Q: Which surface of the target does the binder cover?

A: The target is a DUF2845 domain-containing protein from Acinetobacter. The 75-residue minibinder covers a short helix with exposed hydrophobic side chains, the loop after it, and parts of neighbouring strands. All structures and outcomes here are computed predictions, with no binding measurements behind them.

Q: The target sequence is: MKKLLAGLLLVTSFSVIAAETRSFRVGGDIVQVGDSVGSLVIKAGKPIHQQSYTVDTGNNTTISVTDYIYEVGNEIYTVTVREGRVSKITWERR

The starting binder is: NHPPTPDDREFMRIIKAEFERLAMKVNDELGPHLTAEQTLEAIRERADVAPSMEDLARKFVAMGIEKYRARLAAQ

In silico complex, binder last:
Amino acid sequence: MKKLLAGLLLVTSFSVIAAETRSFRVGGDIVQVGDSVGSLVIKAGKPIHQQSYTVDTGNNTTISVTDYIYEVGNEIYTVTVREGRVSKITWERR
Amino acid sequence: NHPPTPDDREFMRIIKAEFERLAMKVNDELGPHLTAEQTLEAIRERADVAPSMEDLARKFVAMGIEKYRARLAAQ
Repeated sequence: MKKLLAGLLLVTSFSVIAAETRSFRVGGDIVQVGDSVGSLVIKAGKPIHQQSYTVDTGNNTTISVTDYIYEVGNEIYTVTVREGRVSKITWERR
Repeated sequence: NHPPTPDDREFMRIIKAEFERLAMKVNDELGPHLTAEQTLEAIRERADVAPSMEDLARKFVAMGIEKYRARLAAQ
């Protein structure tokens, strides 16, 4: 009878999990869902990266959406702006 | 030196528009004779401004005040 030696390859992979939040602190300021893009940028400053794309909303209508990327400590925040307002915030550990 | 990217230009446009808007709003609420420094202080009381934005705030607040005063003079 063969003994099967189960080689457990313990791959400790730290998956990057993006969490959704409604707000985050940058410096002494709070960025939150519903903020205007102007309020976002004066409170949070220049993003380290931004990326614009279009979304089809139906009825032959498309809108421009921009993700603003901010590094705050060891966290990376992705601030999604739709129609001039913050619509979603996600973050992940760097 | 390299030319600004499209993202840099859009960022500057957004910042300029917001500080000009706030400057005009504050002057409309508090009076047309605020200095740029008084205007900036009033903006700080109403909105948080990142320290890294202070130089741009001063520049674009001054431009907003000029636009506001030109608008009044055209009446």

How do they meet?

A: The binder's first helix lays Phe11, Ile14, Ile15, Glu18 and Phe19 across the target stretch from Val37 to Pro47. A binder loop carrying Asp48 and Ala50 sits alongside, as does Met53 of the third helix.

Q: In the first trial, is Asp7Ala+His33Gly predicted to be the better binder?

A: Yes, predicted better, and it becomes the working design. In the first helix, Ala7 rests against target Gln50 as the aspartate does, so that contact needs no charge. Loop position 33 has no stable contact either way. The contacts don't reveal which replacement helps.

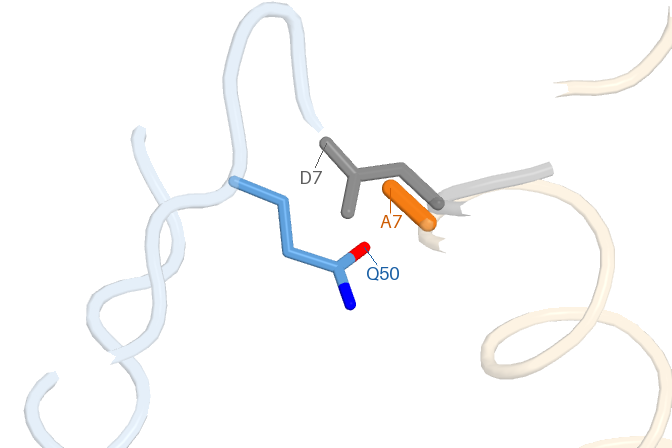
Asp7Ala beside target Gln50, with the old side chain gray, the new one orange and the target blue. Each close-up shows one of several predicted models, with close polar atoms joined by dashes; a bond that most other predictions lack is treated as absent in the text.

Q: Is Glu10Ser+Leu22Met an improvement over the working design?

A: No, it is a large predicted step backward. In the first helix, Glu10 only grazes target Gln50 and Leu22 only grazes target Ile42, yet the variant cannot be placed reliably on the target. Such light contacts don't explain the loss.

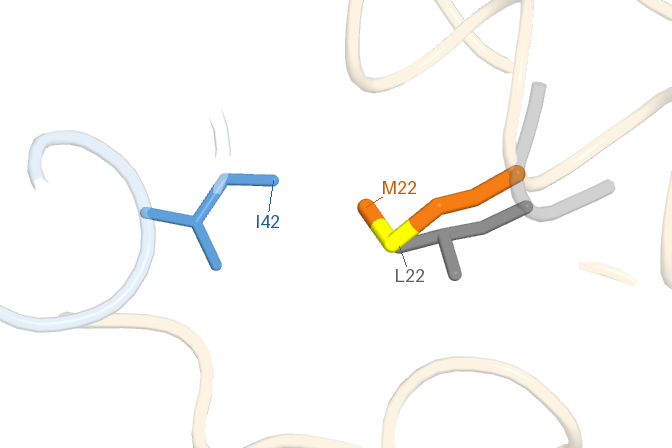
Leu22Met beside target Ile42.

Q: With Ile14Thr+Asp48Glu, does the binder hold on any differently?

A: Yes, it is predicted to lose much of its hold, and its placement becomes uncertain. Ile14 lies against target Val37 and Val41, a greasy patch that probably suits polar threonine less. Asp48 sits close to target Asp29, and glutamate keeps that like charge. Either replacement could be responsible.

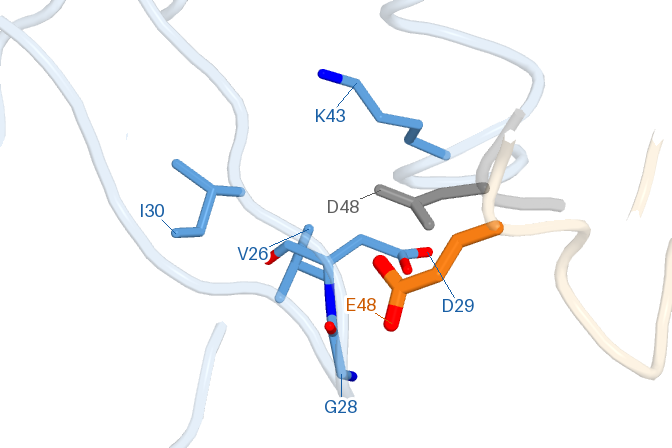
Asp48Glu, overlaid on the working design's pose, with target Val26, Gly28, Asp29, Ile30 and Lys43.

Q: Is Phe11Leu+Ile15Leu predicted to bind better?

A: No, predicted far worse, with no dependable bound arrangement. Phe11 spans target Val41, Gly45, Lys46 and Pro47, while Ile15 meets target Val41 and Ile42. Leucine may be unable to cover what the broad ring covers, though its effect at position 11 isn't isolated.

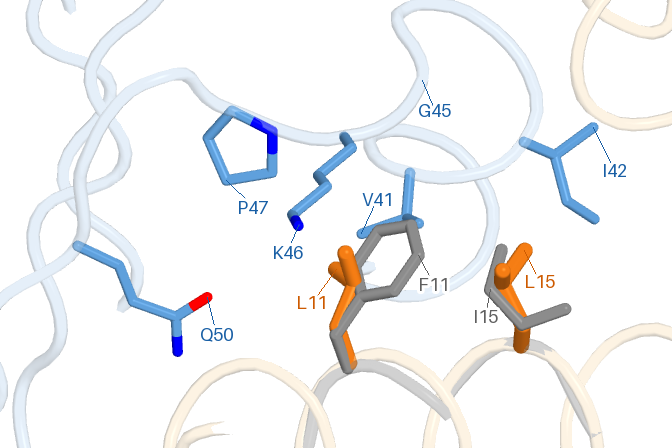
Phe11Leu+Ile15Leu with target Val41, Ile42, Gly45, Lys46, Pro47 and Gln50.

Q: Does Asp48Gly improve on the working design?

A: Yes, it is a large predicted improvement and is carried forward. Asp48 presses against target Asp29 and Lys43, bringing negative charges together. Glycine only brushes those residues and target Ile42. Relief of charge repulsion is the likely reason, and glycine's backbone freedom may also help the loop settle.

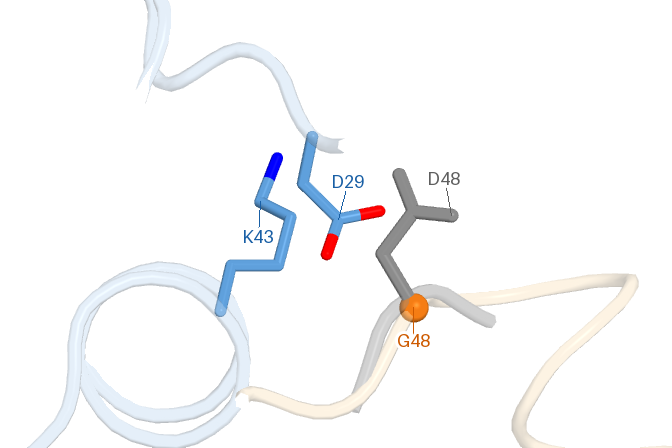
Asp48Gly with target Asp29 and Lys43.

Q: If we swap in Ile14Leu, does the hold change?

A: Yes, the modelled hold weakens, so Ile14 stays. Both side chains lie against target Val37 and Val41, so the contacts alone don't explain it. Isoleucine branches nearer the backbone, a shape that may fit this patch better.

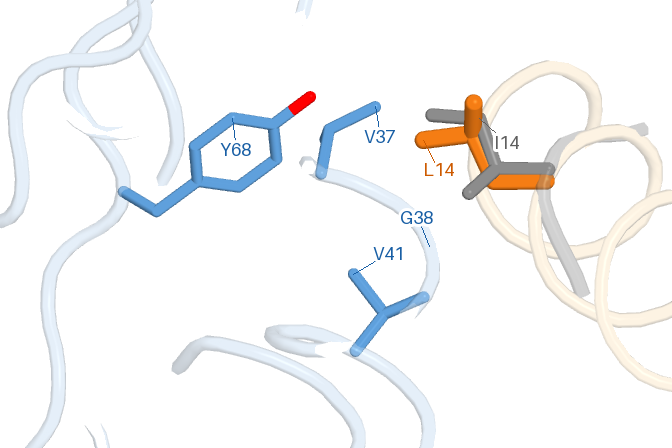
Ile14Leu with target Val37, Gly38, Val41 and Tyr68.

Q: Is Phe19Tyr+Ala50Leu expected to be the better binder?

A: No, predicted far worse, and no convincing pose emerges. Phe19 leans on target Ile42. Ala50 forms a backbone-to-backbone hydrogen bond with that same residue and nestles against target Lys43. Leucine might crowd this close approach, or tyrosine's hydroxyl might be poorly accommodated.

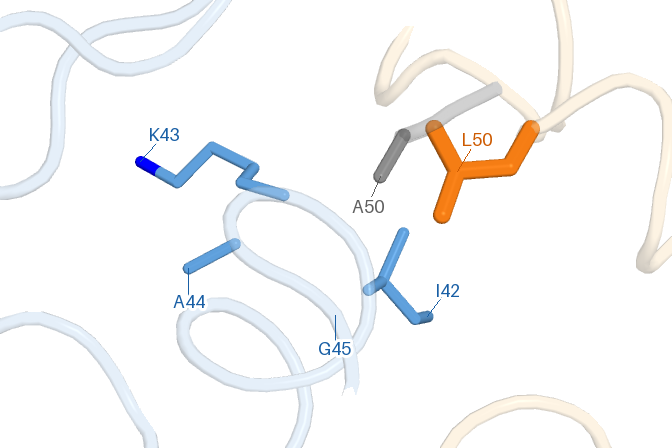
Ala50Leu with target Ile42, Lys43, Ala44 and Gly45.

Q: Is Ala47Met+Ala50Thr an improvement?

A: No, it is a big step backward in the prediction. Ala47, in the second helix, skims target Ile42 and Lys43, whereas methionine lies against target Ser39. Thr50 keeps the backbone hydrogen bond. Binder Val49 gains contact with target Ile42, but binder Met53 loses target Gly45, suggesting that the added bulk reseats the loop unfavorably.

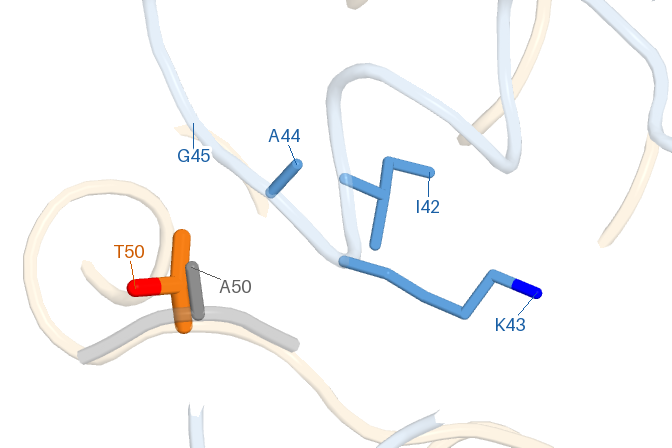
Ala50Thr with target Ile42, Lys43, Ala44 and Gly45.

Q: Does Ile15Ala+Ala62Pro hold onto the target any differently?

A: Yes, it is predicted to hold on better, and both replacements join the working design. Ile15 sits against target Val41 and Ile42, while alanine scarcely reaches Val41. Position 62, in the third helix, makes no lasting target contact before or after. A smaller residue at 15 might let its neighbours seat better, or proline might adjust the fold, but neither can be credited alone.

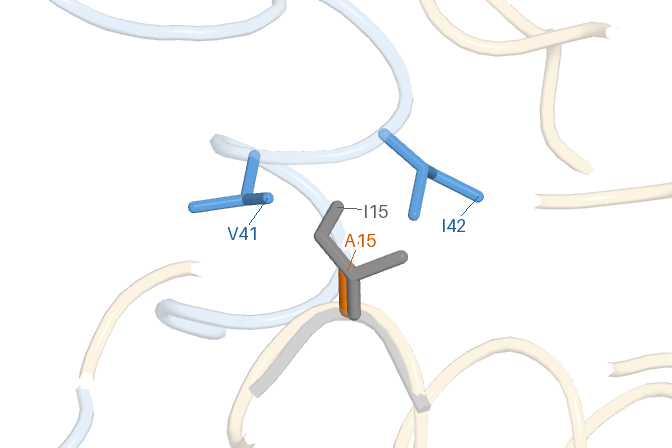
Ile15Ala with target Val41 and Ile42.

Q: Is Glu18Leu+Ala50Ile predicted to be the better binder?

A: No, predicted far worse, without a reliable placement. In the working design, Glu18 lies over target Gly38 and Ile42, and Ala50 bonds to the backbone of Ile42. Enlarging position 50 again accompanies a loss, although removing the polar end of Glu18 could matter too.

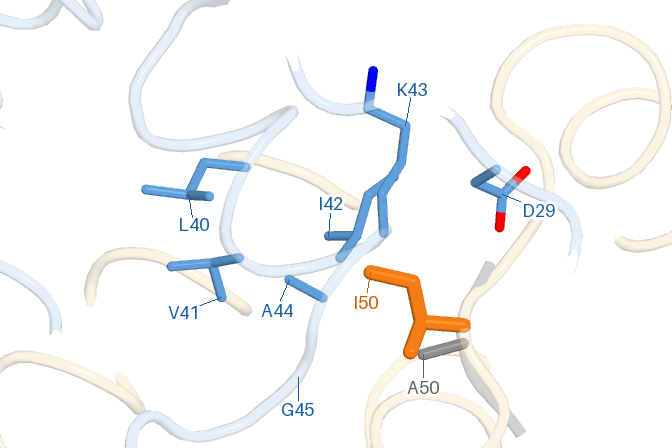
Ala50Ile, overlaid on the working design's pose, with target Asp29 and Leu40 through Gly45.

Q: Does Glu18Ser+Phe19Ile improve on the working design?

A: No, it is a predicted step backward. Ser18 still meets target Gly38 and Ile42, Ile19 still meets Ile42, and binder Val49 gains contact with Ile42 as well. With the partners preserved, the cause is unclear, but the smaller side chains may cover them less fully.

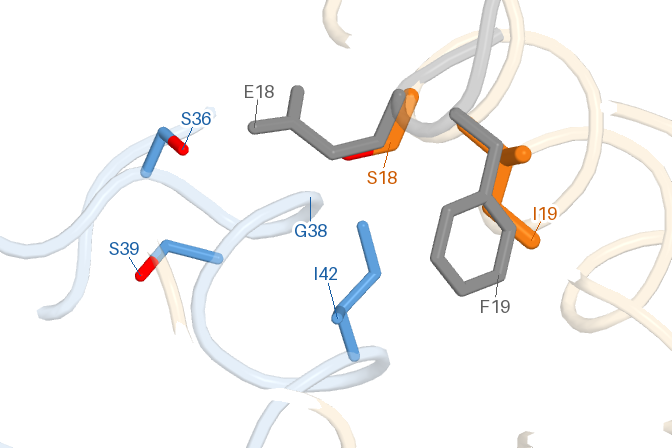
Glu18Ser+Phe19Ile with target Ser36, Gly38, Ser39 and Ile42.

Q: If we swap in Ile14Leu+Val49Phe, is the hold any different?

A: Not really; it is predicted to be about the same, and the working design stays. Leu14 keeps target Val37 and Val41. In the loop, Val49 only grazes target Asp29 and Ile42, while phenylalanine settles against Ile42. Since Ile14Leu alone is unfavorable in an earlier working design, Phe49 may be offsetting it.

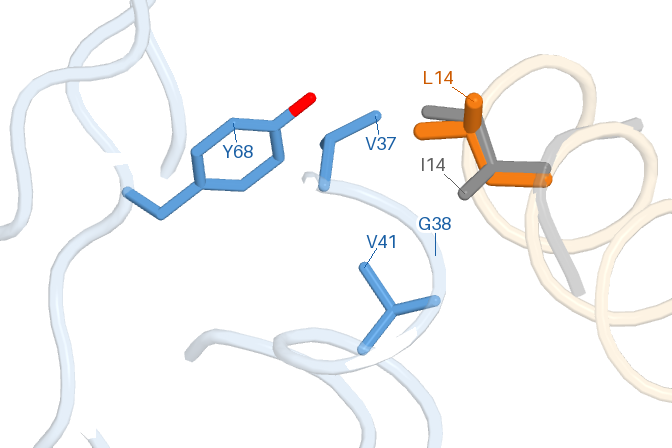
Ile14Leu with target Val37, Gly38, Val41 and Tyr68.

Q: Is Ile14Val+Gly48Trp predicted to bind better?

A: No, predicted far worse, and the binder shifts on the target. Position 14 loses target Val37 and Val41. Position 48 leaves target Asp29, Ile42 and Lys43 for a faint touch on Gln50. Tryptophan plausibly cannot fit where glycine sits, though shortening Ile14 may contribute.

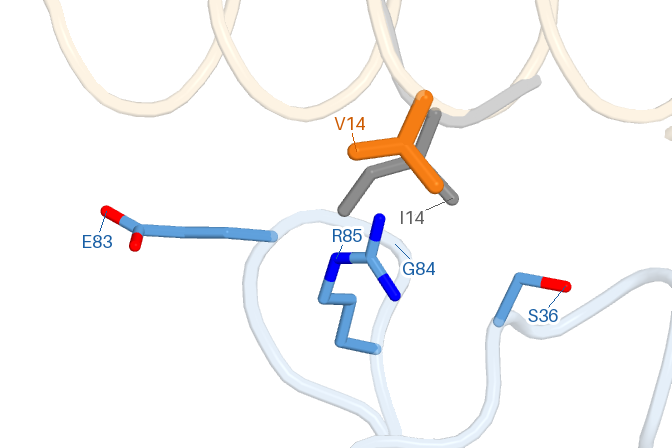
Ile14Val, with the working design overlaid on the variant's pose, and target Ser36, Glu83, Gly84 and Arg85.

Q: Is Met12Arg+Arg46Gln an improvement?

A: No, it is predicted to be on par and is not kept. Neither position 12 in the first helix nor position 46 in the second engages the target steadily, before or after, which probably explains the tolerance.

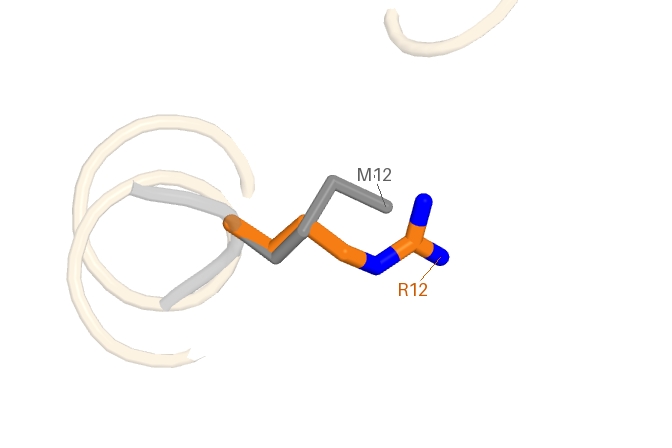
Met12Arg, with no target residue near enough to be drawn.

Q: With Ala7Ser+Phe11Trp, does the binder hold on differently?

A: Not really; the computed hold is much as before, so neither is adopted. Ser7 keeps target Gln50. Trp11 covers target Val41, Gly45, Lys46 and Pro47 as phenylalanine does, and adds a hydrogen bond to the Gly45 backbone. Another aromatic ring seems acceptable, but the extra bond brings this pair no net gain.

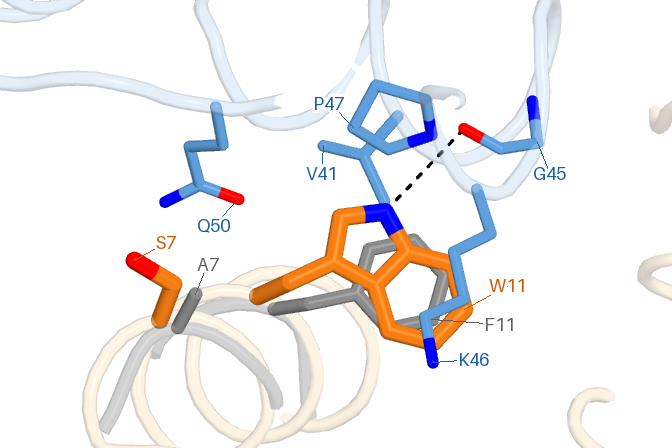
Ala7Ser+Phe11Trp with target Val41, Gly45, Lys46, Pro47 and Gln50.

Q: Is Glu18Leu+Ala47Gly expected to be the better binder?

A: No, predicted far worse, with no trustworthy pose. Glu18 ordinarily covers target Gly38 and Ile42, and Ala47 lightly touches target Ile42 and Lys43. Both variants containing Leu18 fare badly, which casts suspicion on it, but glycine could also destabilize the second helix.

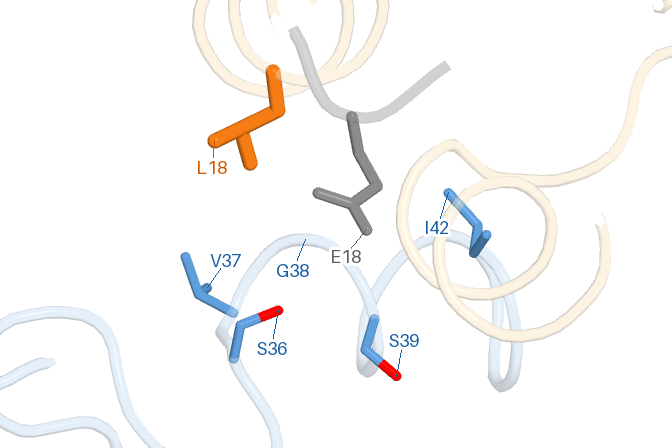
Glu18Leu, overlaid on the working design's pose, with target Ser36, Val37, Gly38, Ser39 and Ile42.

Q: Does Met53Ser improve on the working design?

A: No, it is a predicted step backward. Met53 fits against target Val41, Ile42 and Gly45, which short, polar serine hardly reaches. Binder Ala50 picks up contact with target Ala44, apparently too little to replace the lost hydrophobic packing.

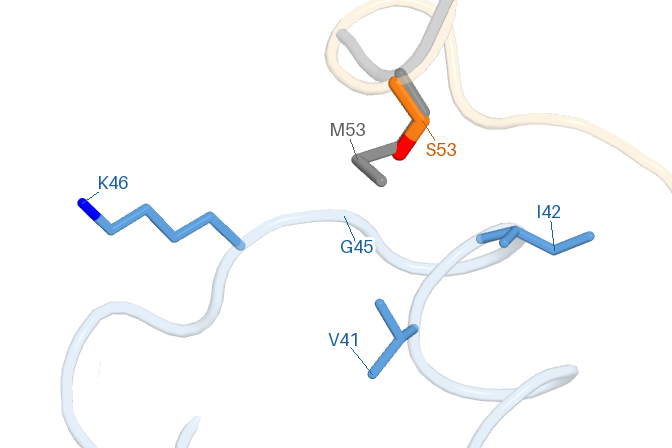
Met53Ser with target Val41, Ile42, Gly45 and Lys46.

Q: If we swap in Glu18Asp+Leu22Met, does the hold change?

A: Yes, the predicted hold drops sharply. Asp18 keeps target Gly38 but loses Ile42, and Met22 gives up leucine's slight touch on Ile42. The charge is unchanged, so reach may matter at position 18. However, Leu22Met also appears in another poor variant and may share the blame.

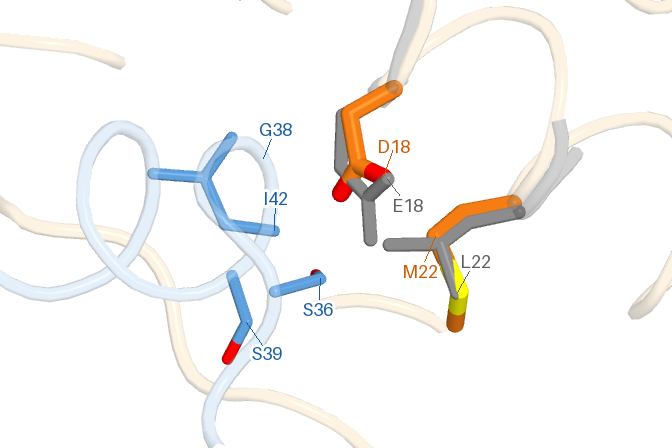
Glu18Asp+Leu22Met with target Ser36, Gly38, Ser39 and Ile42.

Q: Which design comes out best overall?

A: The one carrying Asp7Ala+Ile15Ala+His33Gly+Asp48Gly+Ala62Pro. It is predicted to bind far better than the start, with a confidently modelled interface.

Its sequence is: NHPPTPADREFMRIAKAEFERLAMKVNDELGPGLTAEQTLEAIRERAGVAPSMEDLARKFVPMGIEKYRARLAAQ

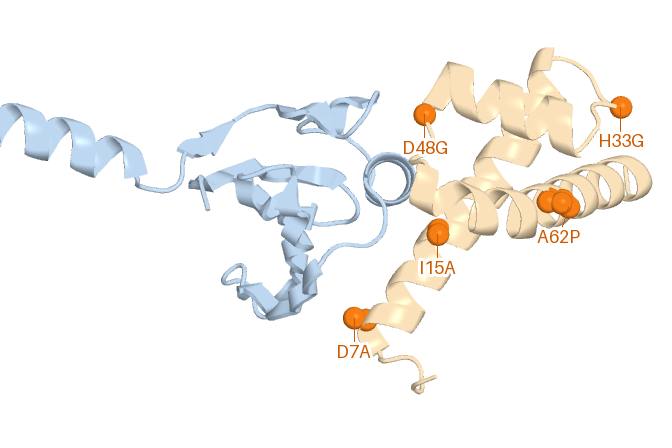
The whole final complex, with the target pale blue, the binder pale orange and side chains that differ from the start as orange spheres.

Q: What does this target want from a binder?

A: The predictions favor hydrophobic cover around target Val41 and Ile42. On the binder, that means an aromatic ring at 11, isoleucine at 14 and a long nonpolar side chain such as methionine at 53. They also favor keeping Glu18 and Phe19 against target Ile42, though that evidence comes from paired replacements. At the edge, binder Asp8 forms a salt bridge with target Lys46, which no trial tests, and alanine suffices at binder positions 7 and 15.

In the binder loop, the predictions favor small residues: glycine at 48, and alanine at 50, where the backbone bonds to target Ile42. They argue against a negative charge beside target Asp29 and against trimming Met53 to serine. More tentatively, they advise avoiding bulk at 48 or 50, and leucine or a shorter side chain at 18.